Researcher: One arginine on this target sits where both antibody chains can reach it, with a lysine just before it in sequence. The target is a LytR/AlgR family response regulator transcription factor from Eubacteriales, and the binder is an antibody Fv.

Target: MQKILAFCKEGKDPEGIEHKVEEYLKELQENEKWFIILPCRKNEIVLEEGEISFIERDKRVTRIHTEQGDVITTMKVSEVYTHLDHTRFVLCHNSFIVNLEKIRIFNRSEITLRSGEVIPISRSHWKNTKETFDNWAGKYMKRLRQAKKPSEEEQTGSEEE

Starting binder, heavy then light chain: VH: EVKLEESGGGLVQPGGSMKLSCVASGIDTSPIKLSWVRQSPEKGLEWVAEIRYRARFMATHYAASVKGRFTISRDDSKSSVYLQMNNLRPEDTGIYYCTTSESFDSAMDYWGQGTSLTVSS VL: DIVLTQSPASLAVSLGQRATISCRASESLLEYGILYLNWFQQRPGQPPKLLIYAASTLHSGVPARFSGSGSGTDFSLNIHPMEEDDTAMYFCQQDLSKPETFGGGTKLEIK

Modelled complex:
């Protein structure tokens, strides 16, 4: 069972603190560390995006799964997504956001995380999910290229049937 | 249109077994929780069992009155949920509904028509 | 287990008037600022149908004459104006904790 680290009720930003923190964090993000800020009544929760494995809608709240445990917010999944780096996270379903760095298996219908969860890719989100994954793979990972066609002598000479 | 269709009910003697099936159409079952709820004149509506989805490792939960005797399972390739019921008792008699919610913000907004189970000598 | 106690067990209301059905929970149904109390209608020979979730949110396609209200343990379903099609059983249900539980039901009829 996942423990609950915090509950953050969606709230207002009465002093503009969220804006100032976002500006500072955007400067730090150019150094490969990215953060999300979840306002709570008297506090703000600063969460490093690299800790997040996936985000889901569950029982009318949004549950952010992290290595340290779950963070609960009443903010909708789509709204949480607007605060994330879209080159590192993908909304693969109306109810699920996945951290691309945590993927073990990617295919047409679903994403398997390194931690074992299997997240669906909805039909309507497939094109964007595939494009986002391919762009991420091209930018942050080396992929084995599909082997080139066998040499002409092997290809033409091996057809005995 | 989302439709849920239960089957497999009938008459069975105490101590017997029965397997209920529910087939969903018009909805992708893979990302949603699937549940069984039963209804009898004596006990009204009674939640029986649920099975979560693969992001939650297909976790199952049961009412205390059926735990150890009933097994819920799912086969998303057939858009189906099942309820294996063993060691049936007269108090298991009722109409069995499969139910689900397409939205995690809502509640049980899709129900089948139900299948009748009678456990009697 | 969370016990839901509905009242009255039976209610007859004149066409066009207000029907009010109560549901009391044995424990608070409030968590994360959300009330985990839902209302269902069951017409004769039909499965239950969702009317209201999260105490007061009207489910898609449900007429505005249905409304819900409540606090952590005390909840109400209101129907105004009462119409012929509203003759049914009404159930409250909690989905805060397992086992999920239902109220005993309220039979609503036209007077």
């Amino acid at each position: 069972m996942q423990k609950i680290l915090a509950f953050c009720k969606e709230g207002k930003d009465p002093e503009g603190i969220e804006h100032k923190v976002e500006e500072y964090l955007k400067e730090l993000q150019e150094n490969e560390k990215w953060f999300i800020i979840l306002p709570c009544r008297k506090n703000e929760i600063v969460l490093e995006e690299g800790e997040i494995s996936f985000i889901e809608r569950d029982k009318r709240v949004t549950r952010i799964h992290t290595e340290q445990g779950d963070v609960i917010t009443t903010m909708k999944v789509s709204e949480v997504y607007t605060h994330l780096d879209h080159t590192r996270f993908v909304l693969c379903h109306n109810s699920f956001i996945v951290n691309l760095e945590k993927i073990r298996i990617f295919n047409r219908s679903e994403i398997t995380l390194r931690s074992g969860e299997v997240i669906p890719i909805s039909r309507s989100h497939w094109k964007n999910t595939k494009e986002t994954f391919d762009n991420w793979a091209g930018k942050y990972m080396k992929r084995l290229r599909q082997a080139k066609k066998p040499s002409e002598e092997e290809q033409t000479g091996s057809e005995e049937e | 249109e989302v439709k849920l269709e239960e089957s497999g009910g009938g008459l069975v003697q105490p101590g017997g077994s029965m397997k209920l099936s529910c087939v969903a159409s018009g909805i992708d079952t893979s990302p949603i929780k699937l549940s069984w709820v039963r209804q009898s004149p004596e006990k009204g509506l009674e939640w029986v069992a649920e099975i979560r989805y693969r992001a939650r490792f297909m976790a199952t939960h049961y009412a205390a009155s059926v735990k150890g005797r009933f097994t819920i399972s799912r086969d998303d390739s057939k858009s189906s949920v099942y309820l294996q019921m063993n060691n049936l008792r007269p108090e298991d008699t009722g109409i069995y509904y499969c139910t689900t919610s397409e939205s995690f913000d809502s509640a049980m907004d899709y129900w089948g028509q139900g299948t009748s189970l009678t456990v009697s000598s | 287990d969370i016990v839901l106690t509905q009242s009255p067990a039976s209610l007859a209301v004149s066409l066009g008037q207000r029907a009010t059905i109560s549901c009391r929970a044995s424990e608070s149904l409030l968590e994360y600022g959300i009330l985990y109390l839902n209302w269902f209608q069951q017409r004769p020979g039909q499965p239950p149908k969702l009317l209201i979730y999260a105490a007061s949110t009207l489910h898609s396609g449900v007429p505005a004459r249905f409304s819900g209200s409540g606090s952590g343990t005390d909840f109400s379903l209101n129907i105004h104006p009462m119409e012929e099609d509203d003759t049914a059983m009404y159930f409250c249900q909690q989905d805060l904790s397992k086992p999920e539980t239902f109220g005993g039901g309220t039979k609503l009829e036209i007077k």

Residues are counted straight along each chain. How is that arginine held, and is any of this measured?

Modeller: Nothing is measured: the complexes are predicted structures, and each verdict on binding comes from computed scores of their interfaces. In the starting model, target Arg60 forms a salt bridge with L:Asp95 and a hydrogen bond with L:Asn38, while L:Ile34 and L:Tyr36 pack on it. From the heavy chain, the backbones of H:Phe104, H:Asp105 and H:Ser106 hydrogen-bond to it.

Researcher: The first step is H:Phe104His/L:Tyr36Pro, in CDR-H3 and CDR-L1. Claim: this variant and the baseline bind the target about equally. True or false?

Modeller: False; the variant is predicted to bind better, so both mutations carry forward. H:Phe104 packed on target Arg57, Asp58 and Ser95. His104 still packs on Arg57 and adds a side-chain hydrogen bond to that residue's backbone. L:Tyr36 had packed on target Lys59 and Arg60 and hydrogen-bonded to the Lys59 backbone; proline keeps only a slight touch on Arg60. Nearby, L:Glu31 gains a salt bridge with Lys59. Histidine's polarity may help, but the two mutations can't be separated here.

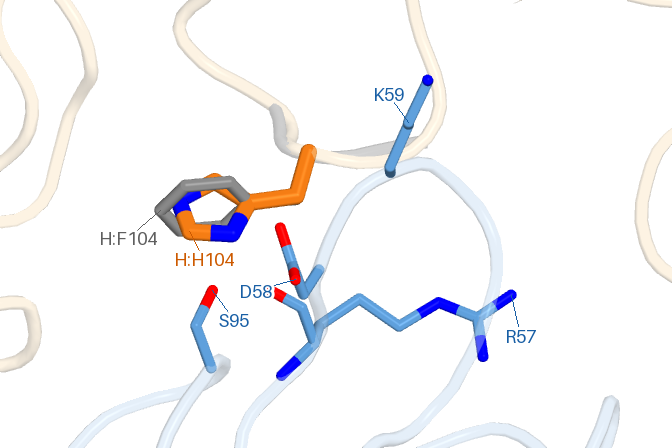
H:Phe104His near target residues Arg57, Asp58, Lys59 and Ser95, with the old side chain in gray, the new one in orange and the target in blue. Throughout, dashed lines are the polar contacts of just the one model drawn; the text goes by what most predictions agree on, which may be fewer bonds.

Researcher: Next is H:Asp105Ala/L:Ser97Thr, in CDR-H3 and CDR-L3. Is binding impaired?

Modeller: Yes, it's predicted to be impaired, and the baseline stays. H:Asp105 made salt bridges with target Arg57 and Lys76; alanine has no steady contact. The neighbouring H:His104 also loses its contacts with Arg57 and Arg60. L:Ser97 touches nothing steadily before or after. The likely reason is the loss of a negative charge facing two positive ones.

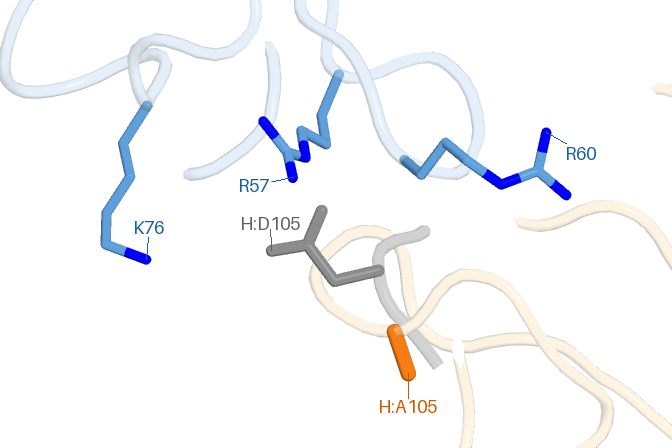
H:Asp105Ala near target residues Arg57, Arg60 and Lys76.

Researcher: Now H:Phe57Arg, in CDR-H2. Characterise its effect on binding to the target.

Modeller: Strongly unfavourable: predicted binding suffers badly, so Phe57 stays. It packs on target Gly116 and Glu117. Arginine still packs on Gly116, and gains a salt bridge with Glu117 and a hydrogen bond to the Ser115 backbone. On paper that's a richer set of contacts, so they don't explain the loss. Perhaps the spot favours a hydrophobic side chain over a charged one.

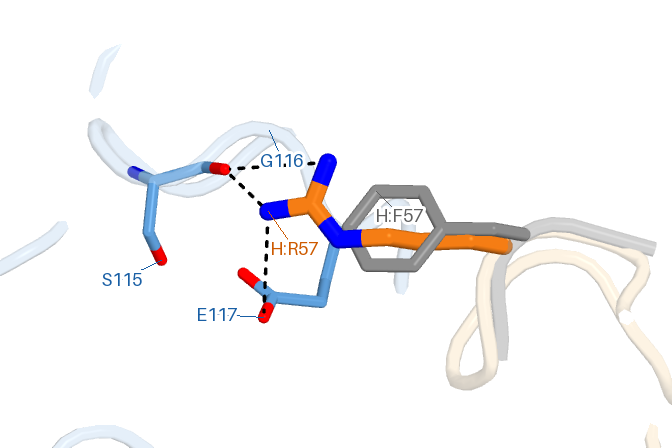
H:Phe57Arg near target residues Ser115, Gly116 and Glu117.

Researcher: Then H:Leu34Phe/L:Pro36Tyr, which puts the original tyrosine back in CDR-L1 and changes a CDR-H1 residue. Tighter or looser binding?

Modeller: Tighter, by prediction, and both mutations join the baseline. L:Tyr36 again packs on target Lys59 and Arg60 and hydrogen-bonds to the Lys59 backbone, though the L:Glu31 salt bridge with Lys59 goes. H:Leu34 has no steady target contact, and neither does its phenylalanine replacement. The tyrosine's wider contact is the visible gain, but any share owed to Phe34 is unknown.

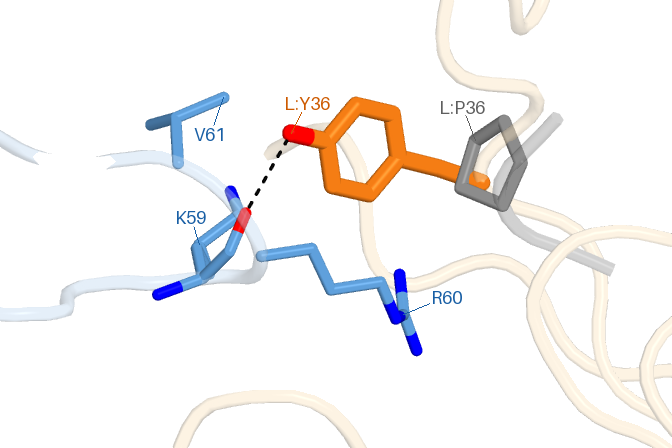
L:Pro36Tyr near target residues Lys59, Arg60 and Val61.

Researcher: What does H:Arg54Asn, in CDR-H2, do to the binder's affinity for the target?

Modeller: It's predicted to lower it greatly, so Arg54 stays. Arg54 forms a salt bridge with target Glu110, packs on Val118 and pairs with it backbone to backbone. Asparagine only grazes Val118, and the whole pose shifts, costing H:Tyr53 its contacts with target Glu56 and Phe96. Asparagine is shorter and uncharged, so it probably can't replace the ionic anchor.

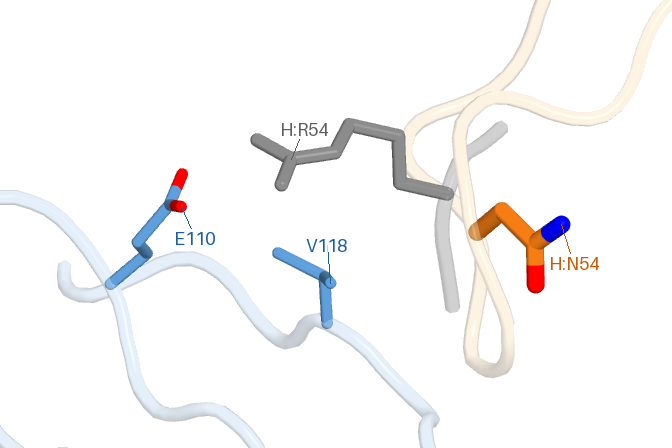
H:Arg54Asn near target residues Glu110 and Val118.

Researcher: Next, L:Gly33Ile in CDR-L1. Claim: this variant and the baseline bind about equally. True or false?

Modeller: False; the variant is predicted to bind worse, and Gly33 is kept. Glycine makes only slight contact with target Phe7, whereas isoleucine packs on Lys9 and Thr74. The contacts grow while the prediction falls, so they don't explain this result.

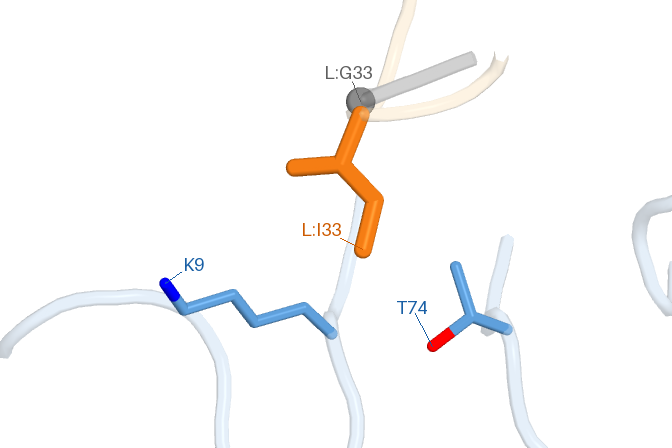
L:Gly33Ile near target residues Lys9 and Thr74.

Researcher: Back in CDR-H2, H:Arg56Gly. Is binding impaired?

Modeller: Yes, severely, by prediction; Arg56 remains. It bridges target Glu56 and Asp58, despite having the like-charged Arg63 close by. Glycine has no side chain to do that, and pairs only through its backbone with Val118. The pose shifts too, and H:Arg54 loses its salt bridge with Glu110. Removing a positive charge from an acidic pair is the likely cause.

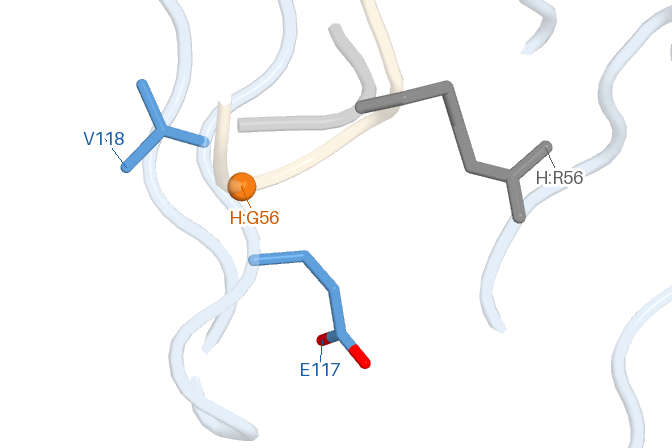
H:Arg56Gly near target residues Glu117 and Val118, with the old binder laid onto the new pose.

Researcher: Characterise the effect of L:Ala54Trp/L:Leu96Gln, in CDR-L2 and CDR-L3.

Modeller: Very unfavourable, according to the prediction, so neither mutation is kept. L:Ala54 hardly reaches target Arg60, while tryptophan packs on it. Position 96 hydrogen-bonds to Lys59 through its backbone with either side chain. H:Asp105 loses a backbone hydrogen bond to Arg60, but that seems too little for so large a drop. The contacts leave it unexplained, and the two mutations can't be told apart.

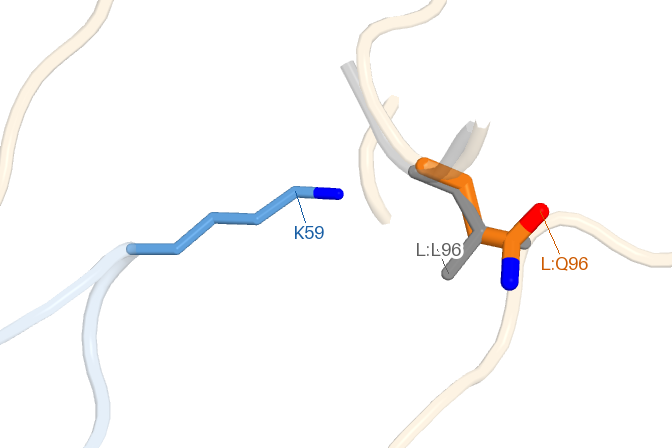
L:Leu96Gln near target residue Lys59.

Researcher: H:Asp105Leu/H:Ser106Gly changes two neighbours in CDR-H3. Tighter or looser?

Modeller: Much looser, as modelled, and the baseline stands. Leu105 keeps the backbone hydrogen bond to target Arg60 but loses the salt bridges with Arg57 and Lys76. Gly106 gives up its own backbone hydrogen bond to Arg60 and is left with slight contact. As with Asp105Ala, losing the acid next to basic residues is a plausible reason, though Ser106Gly may contribute.

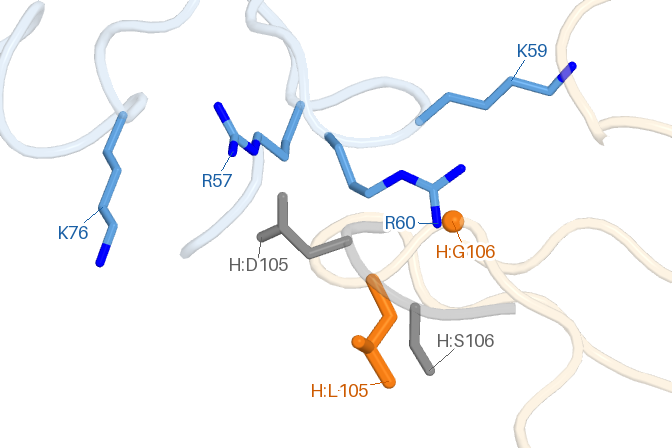
H:Asp105Leu/H:Ser106Gly near target residues Arg57, Lys59, Arg60 and Lys76.

Researcher: What does H:Ser30Ile, in CDR-H1, do to affinity?

Modeller: It's expected to lower it sharply; Ser30 stays. Serine only brushes target Pro120. Isoleucine packs there and hydrogen-bonds to His93 through its backbone, but the pose shifts. H:Pro31 then stops packing on His93, and H:Tyr53 loses Glu56 and Phe96. The bulkier side chain may be what disturbs the fit.

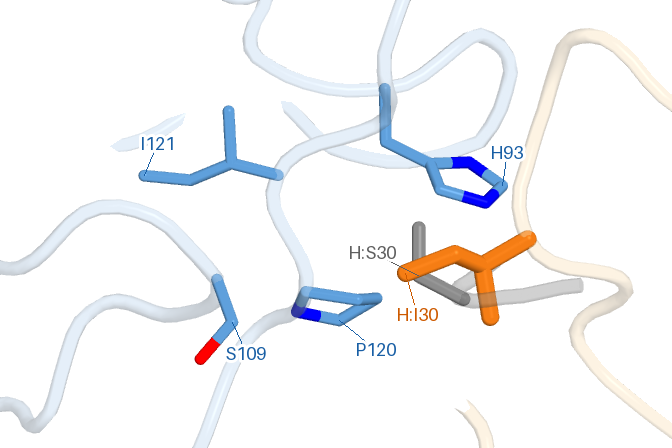
H:Ser30Ile near target residues His93, Ser109, Pro120 and Ile121, with the old binder laid onto the new pose.

Researcher: H:Ala55Gly/L:Asp95Asn touches CDR-H2 and CDR-L3. Claim: it and the baseline bind about equally. True or false?

Modeller: False; it's predicted to bind far worse, and both original residues stay. H:Ala55 packs on target Phe96 and pairs with the Val118 backbone, while L:Asp95 bridges Arg60. For the variant, the model finds no placement reliable enough to read contacts from. Asparagine does remove the charge that faces Arg60, but neither mutation can be blamed alone.

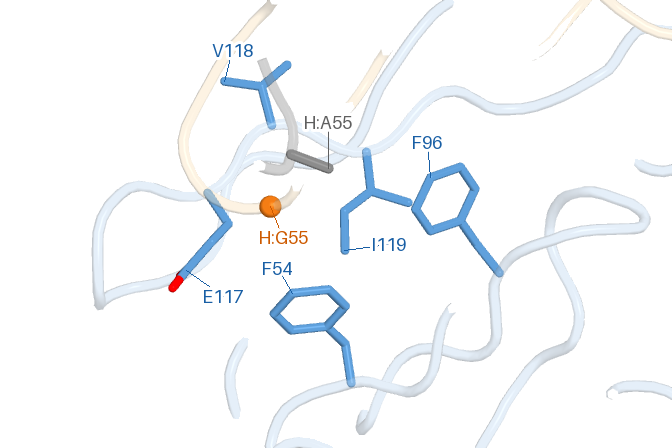
H:Ala55Gly near target residues Phe54, Phe96, Glu117, Val118 and Ile119.

Researcher: L:Asp95Ser/L:Ser97Val stays within CDR-L3. Is binding impaired?

Modeller: Yes, heavily, by prediction, so the baseline holds. Ser95 keeps the backbone hydrogen bond to target Lys59 but loses the salt bridge with Arg60. L:Ser97 has little contact with Lys59, and valine has none that is steady. The missing negative charge at 95 is the likelier cause, though the pair was changed together.

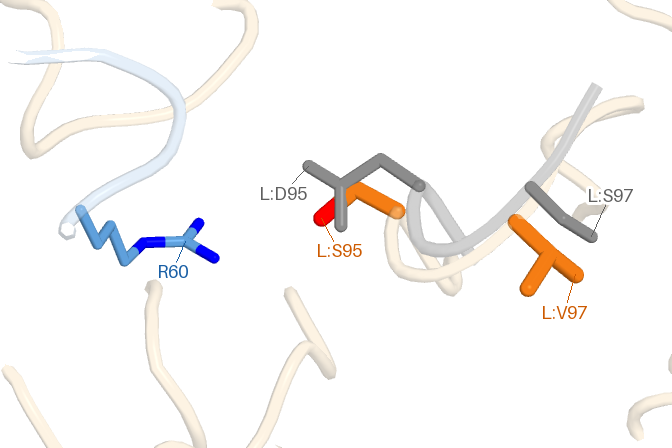
L:Asp95Ser/L:Ser97Val near target residue Arg60.

Researcher: Characterise H:Arg56Tyr/L:Ile34Val, in CDR-H2 and CDR-L1.

Modeller: Highly unfavourable in the prediction, and neither is adopted. Tyr56 hydrogen-bonds to target Glu56 and packs on it and His65, but the salt bridges with Glu56 and Asp58 are gone. L:Val34 packs on Arg60 just as isoleucine did. An uncharged tyrosine probably can't make up for arginine beside two acids, which also fits the glycine result.

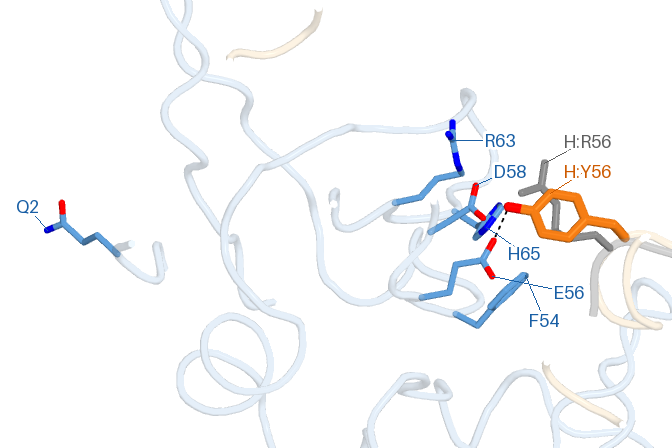
H:Arg56Tyr near target residues Gln2, Phe54, Glu56, Asp58, Arg63 and His65.

Researcher: H:Phe57Tyr/L:Ile34Val returns to CDR-H2 and repeats the CDR-L1 mutation. Tighter or looser?

Modeller: Looser, by prediction, and Phe57 and Ile34 stay. Tyr57 keeps the packing on target Gly116 and Glu117 and adds hydrogen bonds to Glu117 and the Ser115 backbone. L:Val34 still packs on Arg60, though L:Tyr32 loses Val61. Added polarity at 57 may be unwelcome, as with arginine, but Ile34Val clouds the reading.

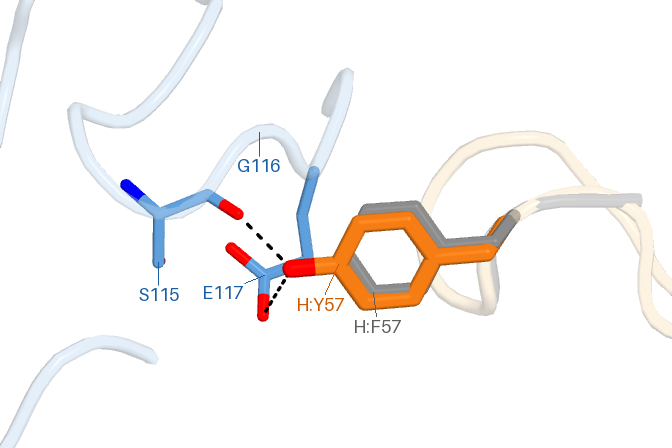
H:Phe57Tyr near target residues Ser115, Gly116 and Glu117.

Researcher: What does H:His104Ala, in CDR-H3, do to the binder's affinity?

Modeller: It's predicted to raise it, so alanine enters the baseline. His104 hydrogen-bonds to the target Arg57 backbone and packs on Arg57 and Ser95. Ala104 loses that hydrogen bond but packs on Arg57 and Asp58, and keeps the backbone pairing with Arg60. H:Ser30 now packs on Pro120. A small side chain appears to be enough here.

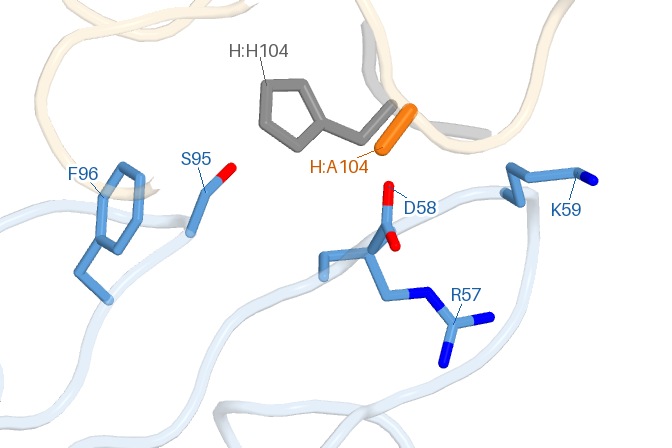
H:His104Ala near target residues Arg57, Asp58, Lys59, Ser95 and Phe96.

Researcher: So which design ends up as the overall best?

Modeller: This last one, predicted to be far better than the start. It differs by H:Leu34Phe and H:Phe104Ala; L:Tyr36 is back to the original.

Final binder, heavy then light chain: VH: EVKLEESGGGLVQPGGSMKLSCVASGIDTSPIKFSWVRQSPEKGLEWVAEIRYRARFMATHYAASVKGRFTISRDDSKSSVYLQMNNLRPEDTGIYYCTTSESADSAMDYWGQGTSLTVSS VL: DIVLTQSPASLAVSLGQRATISCRASESLLEYGILYLNWFQQRPGQPPKLLIYAASTLHSGVPARFSGSGSGTDFSLNIHPMEEDDTAMYFCQQDLSKPETFGGGTKLEIK

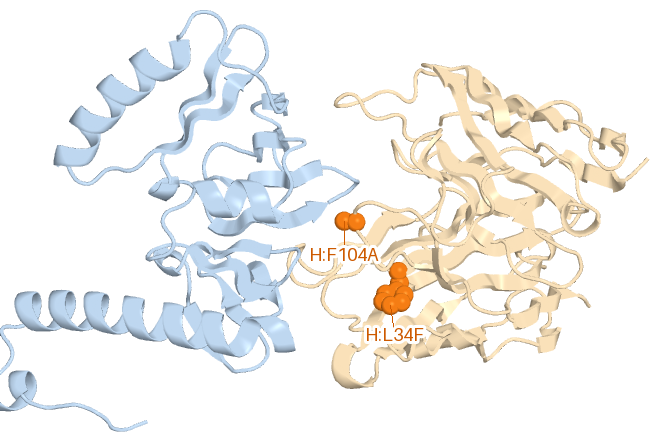
The whole final complex, with the target in pale blue, the binder in pale orange and the side chains that differ from the start, H:Phe34 and H:Ala104, as orange spheres.

Researcher: What does this target want from a binder?

Modeller: The predictions favour charges matched to its own. In CDR-H2, keep arginine at H:54 for target Glu110 and at H:56 for Glu56 and Asp58; neutral replacements do badly at both. Keep an acid at H:105 for Arg57 and Lys76, and at L:95 for Arg60, though every test of those two came with a second mutation.

H:57 favours phenylalanine: arginine fails there alone, and tyrosine fails alongside L:Ile34Val. L:36 seems to suit tyrosine, packed on Lys59 and Arg60, but it was never tested alone. H:104 needs no large side chain, since alanine beats histidine in a clean comparison. H:Phe34 comes along without a proven role.

Avoid isoleucine at H:30 and L:33, where small residues do better. And don't judge a mutation by its new contacts alone: several losing variants gained some.